# Redesigning a minibinder against a bacterial dehydratase

The surface covered by this binder consists of an exposed β-strand, a neighbouring helix and the loops around them. It belongs to a 3-hydroxyacyl-[acyl-carrier-protein] dehydratase from Bacillaceae, and the binder is an 89-residue miniprotein. All structures and effects on binding described here come from computation rather than measurement.

Target sequence: MKKNKPWILFDNIITKEKEKIVTMKFISHSDYFLTGHFENYSVYPGVLLLEGIKQSAMEMECLMGYELQKIQARFLQPVLPGIIVTYDINLIRENELIELKAEGMSEDLTPFIKCKLTFRRSRSA

Starting binder: GLFDFEKLFGLDQGVPFPDDQPYDLFIPFDDNRIEITLRGASEKAADALEKAVRKNLKDPNVKVEIERKREDGILIRKVIITLKAKPSQ

The two are predicted to dock like this:
Amino acid sequence: MKKNKPWILFDNIITKEKEKIVTMKFISHSDYFLTGHFENYSVYPGVLLLEGIKQSAMEMECLMGYELQKIQARFLQPVLPGIIVTYDINLIRENELIELKAEGMSEDLTPFIKCKLTFRRSRSA
Amino acid sequence: GLFDFEKLFGLDQGVPFPDDQPYDLFIPFDDNRIEITLRGASEKAADALEKAVRKNLKDPNVKVEIERKREDGILIRKVIITLKAKPSQ
């Protein structure tokens, strides 16, 4: 049996609605160890925040049959181990493309990342 | 897809945040091409992204191109990843 599974980068779904999903991830020192982070670098990589947001968004039913077309992200400040990050994702446009606005923030609402994800219908055979 | 986002960046490499400034990341996805643009990042962060992509993306059928420039003093780093055409017979 091959072990080619991707990491799952959110822990819980807190809210799941037609136009909104909220998930959370505890950022632990074990995550750094399991992700191969170096001992001298304690900041959680911004791209893993972005992947957590992407995976969270893909739980939304409106995206069934859609694939990622574009990411636009702003990284605002570093994330250190020992906190919970909340991924708050909202549908902002649903036509031929689907656009989501997402934020990753601390429990005290300090933002770490803001992004917009654009999806297009998957090409099927 | 053609490119797995998790594989692209690697788990042991990241894009560090600049200590004193935010920065932007833009990634359009096409069937054969991904273009990653950093805008406003430090040189250190941009170099880290470039290094991570080259280290984690070792497929001989994939081409990686780097564009380095500044626009109005703002650093722009592009990492362009394309699937090479199959060799002709």

In the starting model, the binder's first strand pairs with the target's strand, forming backbone hydrogen bonds to target Ile71, Ala73 and Phe75. Its first helix lies against target Val47, Leu50 and Glu51. Each variant carries replacements in the binder and is compared with the incumbent, the best design so far.

## Phenylalanine in place of Glu6

Glu6, in the binder's first helix, packs against target Trp7. Phenylalanine here is predicted to be neutral, and the starting design stays. The binder shifts and the new ring finds no steady partner, so proximity to a tryptophan does not guarantee aromatic packing.

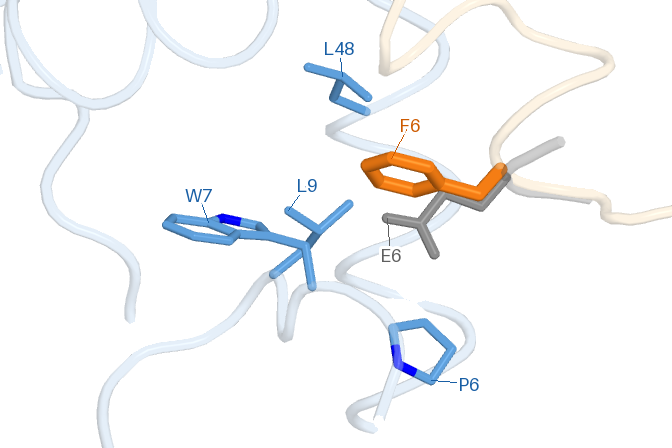
Phenylalanine in place of Glu6 near target Pro6, Trp7, Leu9 and Leu48, with the old side chain gray, the new one orange and target residues blue. Only one of the repeated predictions is pictured each time, with dashes for its possible hydrogen bonds; a bond that most other predictions lack is treated as absent in the text.

## Methionine in place of Leu11

The binder's loop residue Leu11 rests on target Leu48. Methionine is predicted to be tolerated, without displacing the incumbent. In a shifted pose it meets target Phe33 instead, apparently trading one hydrophobic contact for another.

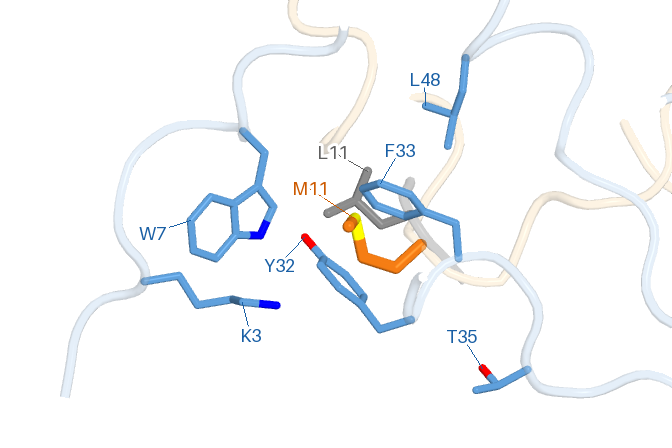
Methionine in place of Leu11, with target Trp7, Tyr32, Phe33 and Leu48.

## Arginine in place of Phe29

Just beyond the binder's first strand, Phe29 packs on target Leu68, Gln69 and Ile71, while its backbone hydrogen-bonds to target Gln69 and Arg120. With arginine, predicted binding is about the same, and phenylalanine stays.

The backbone bond to target Gln69 survives a change of pose. Arginine adds a salt bridge to target Glu67 and a hydrogen bond to the backbone of target Leu68. These gains may be offset by lost packing and the nearby positive charge of target Arg120.

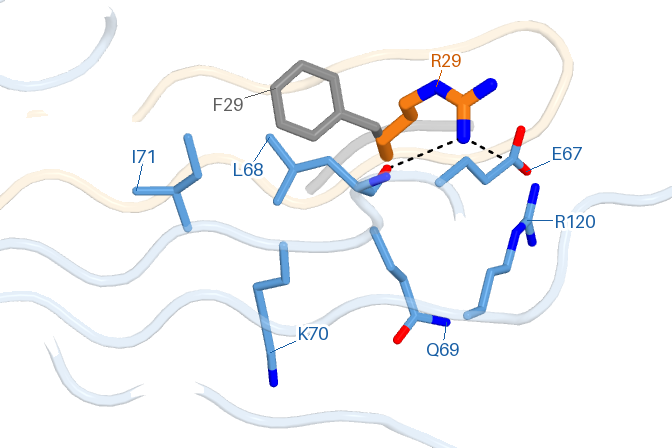
Arginine in place of Phe29, beside target Glu67, Leu68, Gln69 and Arg120.

## Asparagine in place of both Phe9 and Asp12

Helical Phe9 of the binder packs on target Val47, and loop residue Asp12 only grazes target Thr35 and Gly36. The double asparagine variant ranks worse and is dropped. The pose changes, and neither amide makes more than a glancing contact. Lost hydrophobic packing at position 9 is a plausible cause, though the replacements cannot be separated.

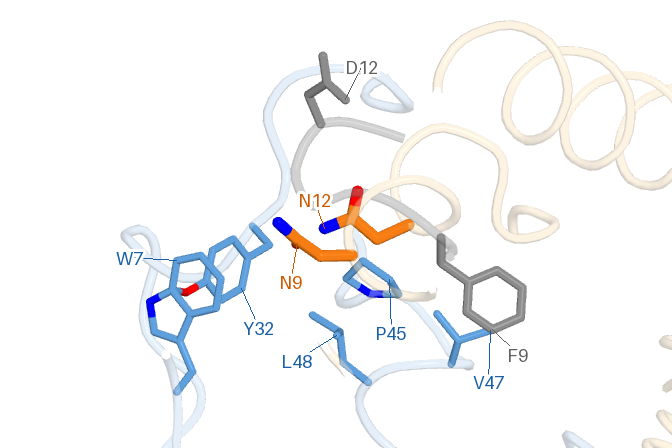
Asparagine in place of Phe9 and Asp12 near target Trp7, Val47 and Leu48, with the old binder laid onto the new pose.

## Glutamate in place of Asp19

Asp19 sits in a binder loop with no steady target contact. Glutamate is predicted to boost binding, and this variant becomes the incumbent. Glu19 packs on target Val43 and Pro45 and hydrogen-bonds to the backbone of target Gly46. The charge is unchanged, so the extra methylene probably supplies the reach that aspartate lacks.

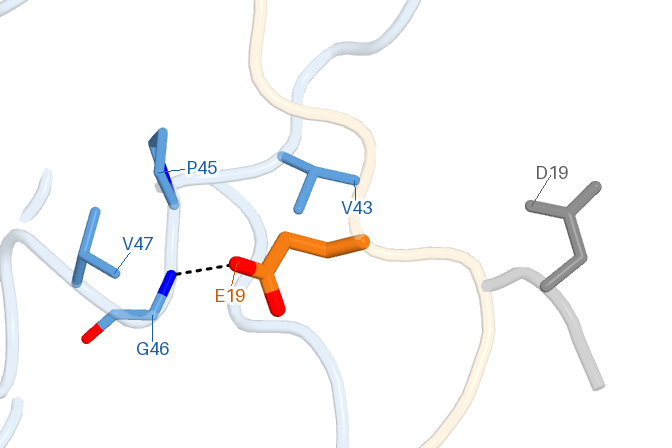
Glutamate in place of Asp19 near target Val43, Pro45 and Gly46, with the old binder laid onto the new pose.

## Valine in place of Pro18, glutamate in place of Ile27

The binder's Pro18 has no lasting partner, whereas strand residue Ile27 both packs on target Ile71 and pairs with its backbone. Together, valine and glutamate are predicted to be severely damaging and are discarded. No reliable complex emerges. Putting a carboxylate against a hydrophobic side chain is probably costly, but losing the proline's rigidity could also contribute.

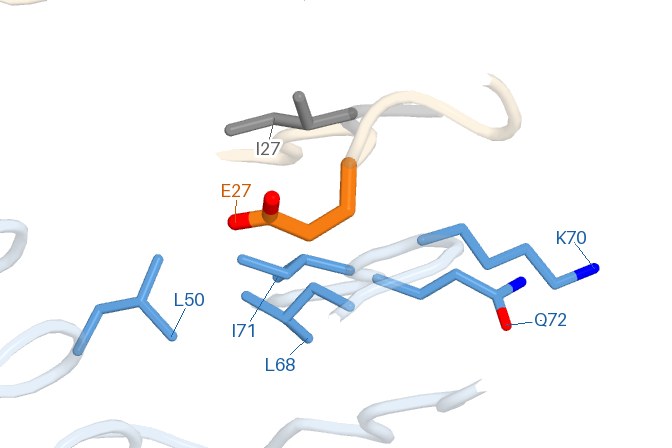
Glutamate in place of Ile27 near target Leu50, Leu68 and Ile71, with the variant laid onto the earlier pose.

## Glutamine in place of Phe9, glutamate in place of Pro18

This variant alters the binder's Phe9, which touches target Val47, and the unengaged Pro18. Predicted binding is much weaker, so the incumbent stands. Gln9 merely brushes target Leu48. Glu18 packs on target Tyr41 and Val43, but the binder moves and Glu19 loses its contacts with target Pro45 and Gly46. A polar residue at position 9 is again a suspect, although it has not appeared alone.

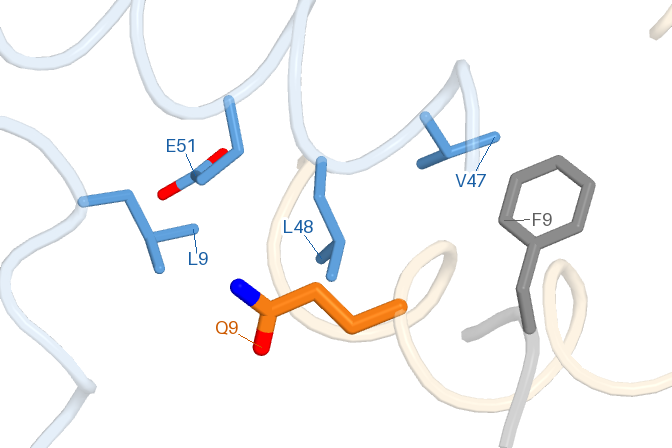
Glutamine in place of Phe9, with target Leu9, Val47, Leu48 and Glu51.

## Glutamate in place of Asp30

Asp30, in the loop after the binder's first strand, makes only marginal contact with target Arg120. Lengthening it to glutamate is predicted to be neutral, and the replacement is not kept. The contact stays marginal, suggesting that in this pose extra reach is insufficient to pair the charges.

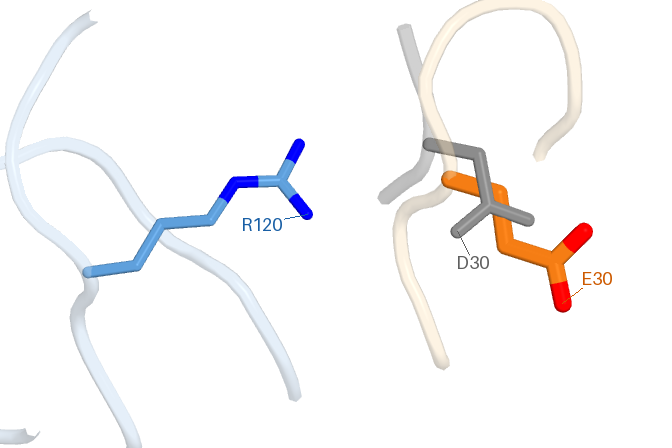
Glutamate in place of Asp30, beside target Arg120.

## Asparagine in place of Asp4, tryptophan in place of Phe29

The binder's Asp4 lies near the like charge of target Glu51, and Phe29 now covers target Leu68 through Ile71. The pair of replacements is predicted to diminish binding and is set aside.

Asn4 removes the repulsion but makes no steady contact. Trp29 keeps the packing and the backbone bond to target Gln69, though not the bond to target Arg120. Accommodating the larger ring may explain why the pose shifts and binder Glu19 leaves target Pro45 and Gly46, but either replacement could be responsible.

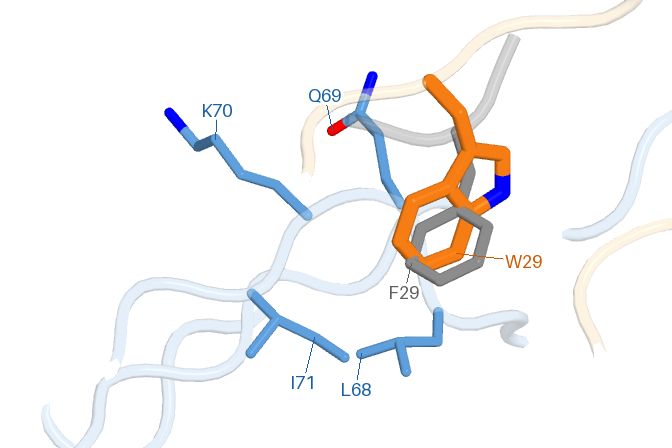
Tryptophan in place of Phe29, against target Leu68, Gln69, Lys70 and Ile71.

## Leucine in place of Ile27, proline in place of Phe29

Both binder residues pack on target Ile71, and their backbones pair with target Ile71 and Gln69, respectively. The variant ranks far worse and is dropped. Its model gives no dependable pose, so the reason must come from chemistry: proline has no amide hydrogen to donate, and leucine favours strands less than isoleucine does.

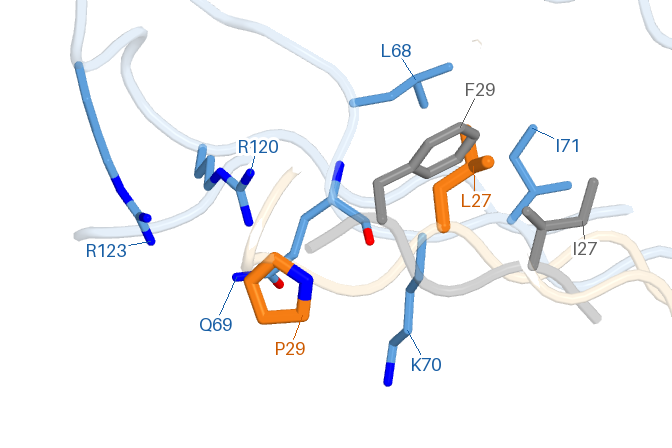
Leucine in place of Ile27 and proline in place of Phe29 near target Leu68 through Ile71, with the variant laid onto the earlier pose.

## Methionine in place of Asp12, tyrosine in place of Leu25

In the incumbent, Asp12 touches target Trp7. Leu25, in the binder's strand, packs on target Phe75 and pairs with the backbone of target Ala73. The combination is predicted to be strongly deleterious and is not retained. The binder cannot be placed with confidence. Tyrosine may be too bulky for this hydrophobic site, although methionine's share is unknown.

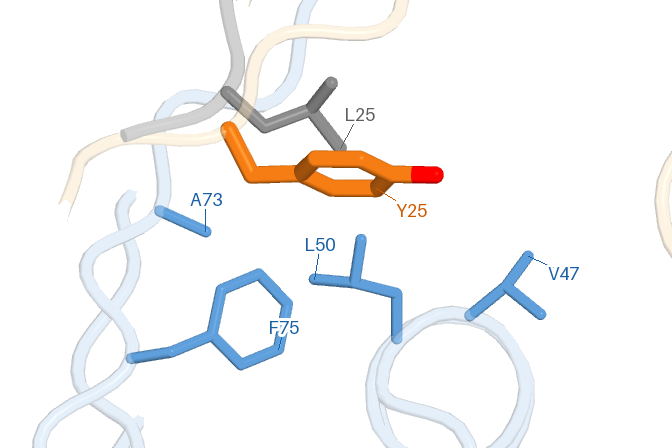
Tyrosine in place of Leu25, with target Val47, Leu50, Ala73 and Phe75.

## Proline in place of Phe29

Here proline alone replaces the binder residue that covers target Leu68 through Ile71 and hydrogen-bonds to target Gln69 and Arg120. Predicted binding is far weaker, and phenylalanine remains.

Pro29 touches only target Gln69 and Lys70 and makes neither backbone bond. As the binder shifts, its Asp31 also loses a salt bridge to target Arg120. Broken backbone pairing is the likely cause. Proline could thus account for the earlier result with Leu27, leaving that leucine's own effect unknown.

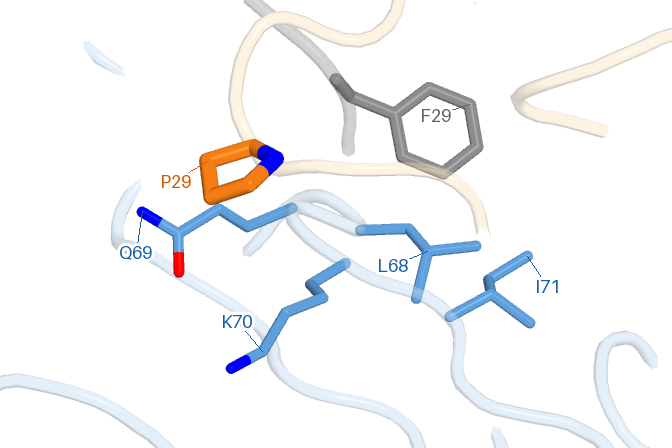
Proline in place of Phe29, beside target Leu68, Gln69, Lys70 and Ile71.

## Methionine in place of Phe29

Methionine now takes over from the binder's ring lying across target Leu68 through Ile71. It is predicted to be tolerated, leaving the incumbent unchanged. Met29 packs on target Leu68, Gln69 and Ile71 and preserves the backbone bond to Gln69. Taken with arginine and proline, this suggests that the backbone bond matters more than aromaticity.

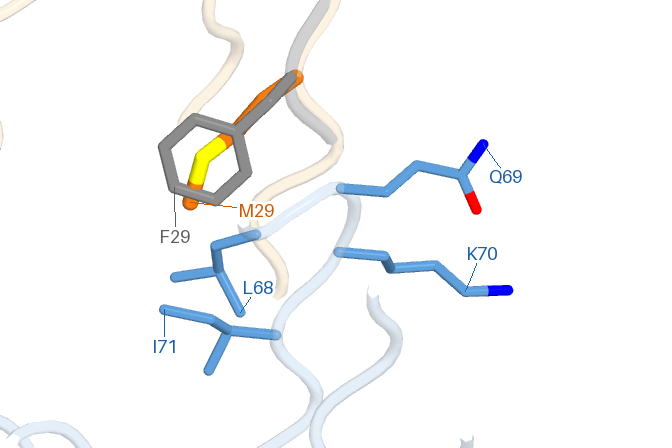
Methionine in place of Phe29, against target Leu68, Gln69, Lys70 and Ile71.

## Phenylalanine in place of Leu25, leucine in place of Asp30

The binder's Leu25 packs on target Phe75 and pairs with target Ala73, while Asp30 skims target Arg120. This variant is predicted to diminish binding sharply and is discarded.

Phe25 keeps those contacts and adds packing on target Val47, Leu50 and Ala73. Leu30 hardly engages, and binder Asp31 loses its salt bridge to target Arg120. Crowding at position 25 would fit the tyrosine result too, but the lost charge pairing is another candidate. More contact need not mean a better fit.

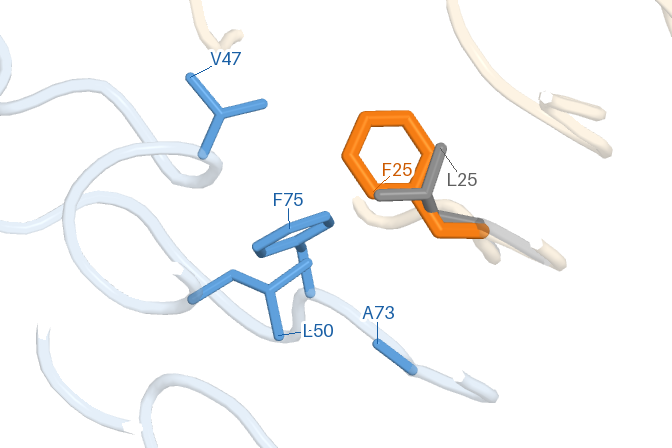
Phenylalanine in place of Leu25, among target Val47, Leu50, Ala73 and Phe75.

## Aspartate in place of Lys7, phenylalanine in place of Asp12

Lys7 of the binder's helix lightly touches target Asn4 and Pro6, and Asp12 rests on target Trp7. The replacements are predicted to be neutral together and are not adopted. Asp7 has no steady partner, while Phe12 reaches target Val47. The shifted pose costs packing by binder Phe5, Glu6 and Leu11, which may cancel that gain.

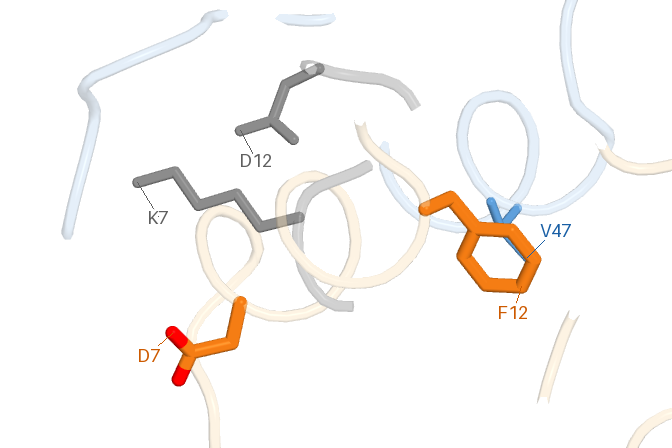
Aspartate in place of Lys7 and phenylalanine in place of Asp12, with target Val47 and the old binder laid onto the new pose.

## Glutamine in place of Leu11, tyrosine in place of Pro22

In the binder's loops, Leu11 packs on target Pro45 and Leu48, and Pro22 on target Leu76. The variant ranks much worse, and the incumbent holds. Gln11 moves to target Trp7, Tyr22 touches target Arg74 and Leu76, and binder Glu19 loses target Pro45 and Gly46. Removing either a hydrophobic contact or a rigid proline could have unsettled this region.

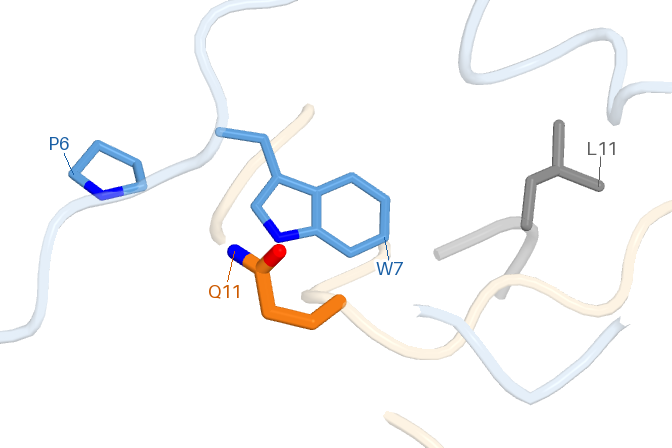
Glutamine in place of Leu11 near target Pro6 and Trp7, with the old binder laid onto the new pose.

## Tyrosine in place of Asp4, aspartate in place of Pro28

The binder's Asp4 sits close to negatively charged target Glu51, and strand residue Pro28 grazes target Gln69 and Lys70. The pair is predicted to be advantageous and joins Glu19 in the new incumbent.

Tyr4 packs on target Pro6, and Asp28 on target Lys70, though without a salt bridge. Relief of repulsion and better packing may both help, but neither replacement can be credited alone. Binder Glu19 loses target Pro45 and Gly46 here too, so that loss does not by itself determine an outcome.

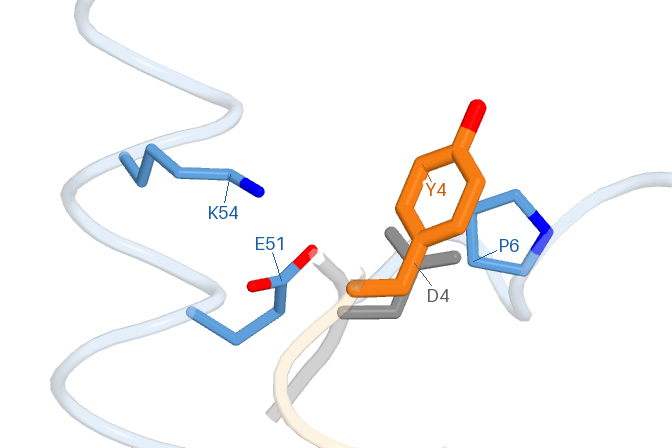
Tyrosine in place of Asp4, with target Pro6, Glu51 and Lys54.

## Leucine in place of Phe9, glutamate in place of Asp30

The binder's Phe9 still packs on target Val47, and Asp30 remains at the fringe of target Arg120. Predicted binding is stronger with the two replacements, and both are kept.

Leu9 has no steady target contact, but in a shifted pose Glu30 forms salt bridges with target Arg120 and Arg123, and binder Glu19 regains target Pro45 and Gly46. Glu30 alone was neutral earlier, so its bridges may depend on Leu9, on the intervening Tyr4 and Asp28, or on both. Unlike the amides tried at position 9, leucine remains hydrophobic and might support the binder's own fold.

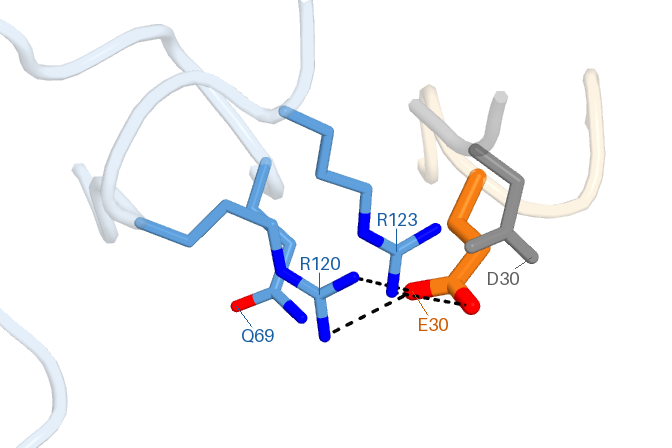
Glutamate in place of Asp30, with target Gln69, Arg120 and Arg123.

## What the predictions favor

The best design overall carries Tyr4, Leu9, Glu19, Asp28 and Glu30. It ranks far better than the start, and its interface is predicted with confidence.

Final binder: GLFYFEKLLGLDQGVPFPEDQPYDLFIDFEDNRIEITLRGASEKAADALEKAVRKNLKDPNVKVEIERKREDGILIRKVIITLKAKPSQ

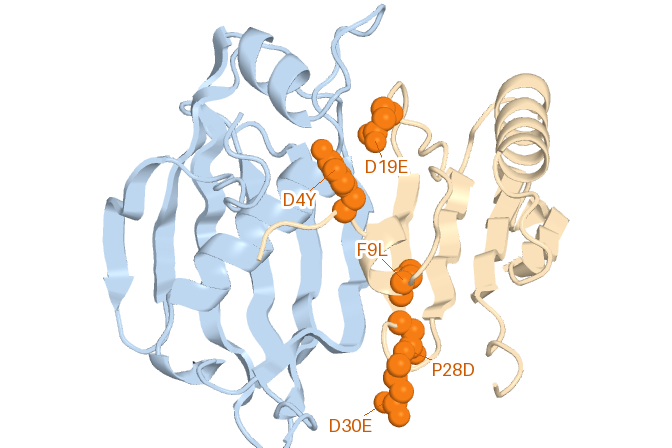
The final complex, with the target pale blue, the binder pale orange and side chains that differ from the start as orange spheres.

The predictions favor an intact strand pairing, in which binder Tyr23, Leu25, Ile27 and Phe29 hydrogen-bond to the backbones of target Phe75, Ala73, Ile71 and Gln69. Positions 25 and 27 appear to suit medium-sized aliphatic side chains. Position 29 accepts phenylalanine, methionine or arginine. Beside the strand, binder Phe5 and Phe17 cover target Val47 in the final model.

Around this core, acidic side chains with enough reach are favored. Glutamate at binder position 19 meets the backbone of target Gly46, and glutamate at 30, in a suitable pose, meets target Arg120 and Arg123. Binder Asp24 pairs with target Arg74 and Asp28 lies against target Lys70, while an uncharged residue at position 4 avoids repelling target Glu51.

Proline at binder position 29 is the clearest thing to avoid. Aromatic rings at 25, a charge at 27 and polar residues at 9 or 11 also accompany weaker predicted binding, although each appears only alongside a second replacement.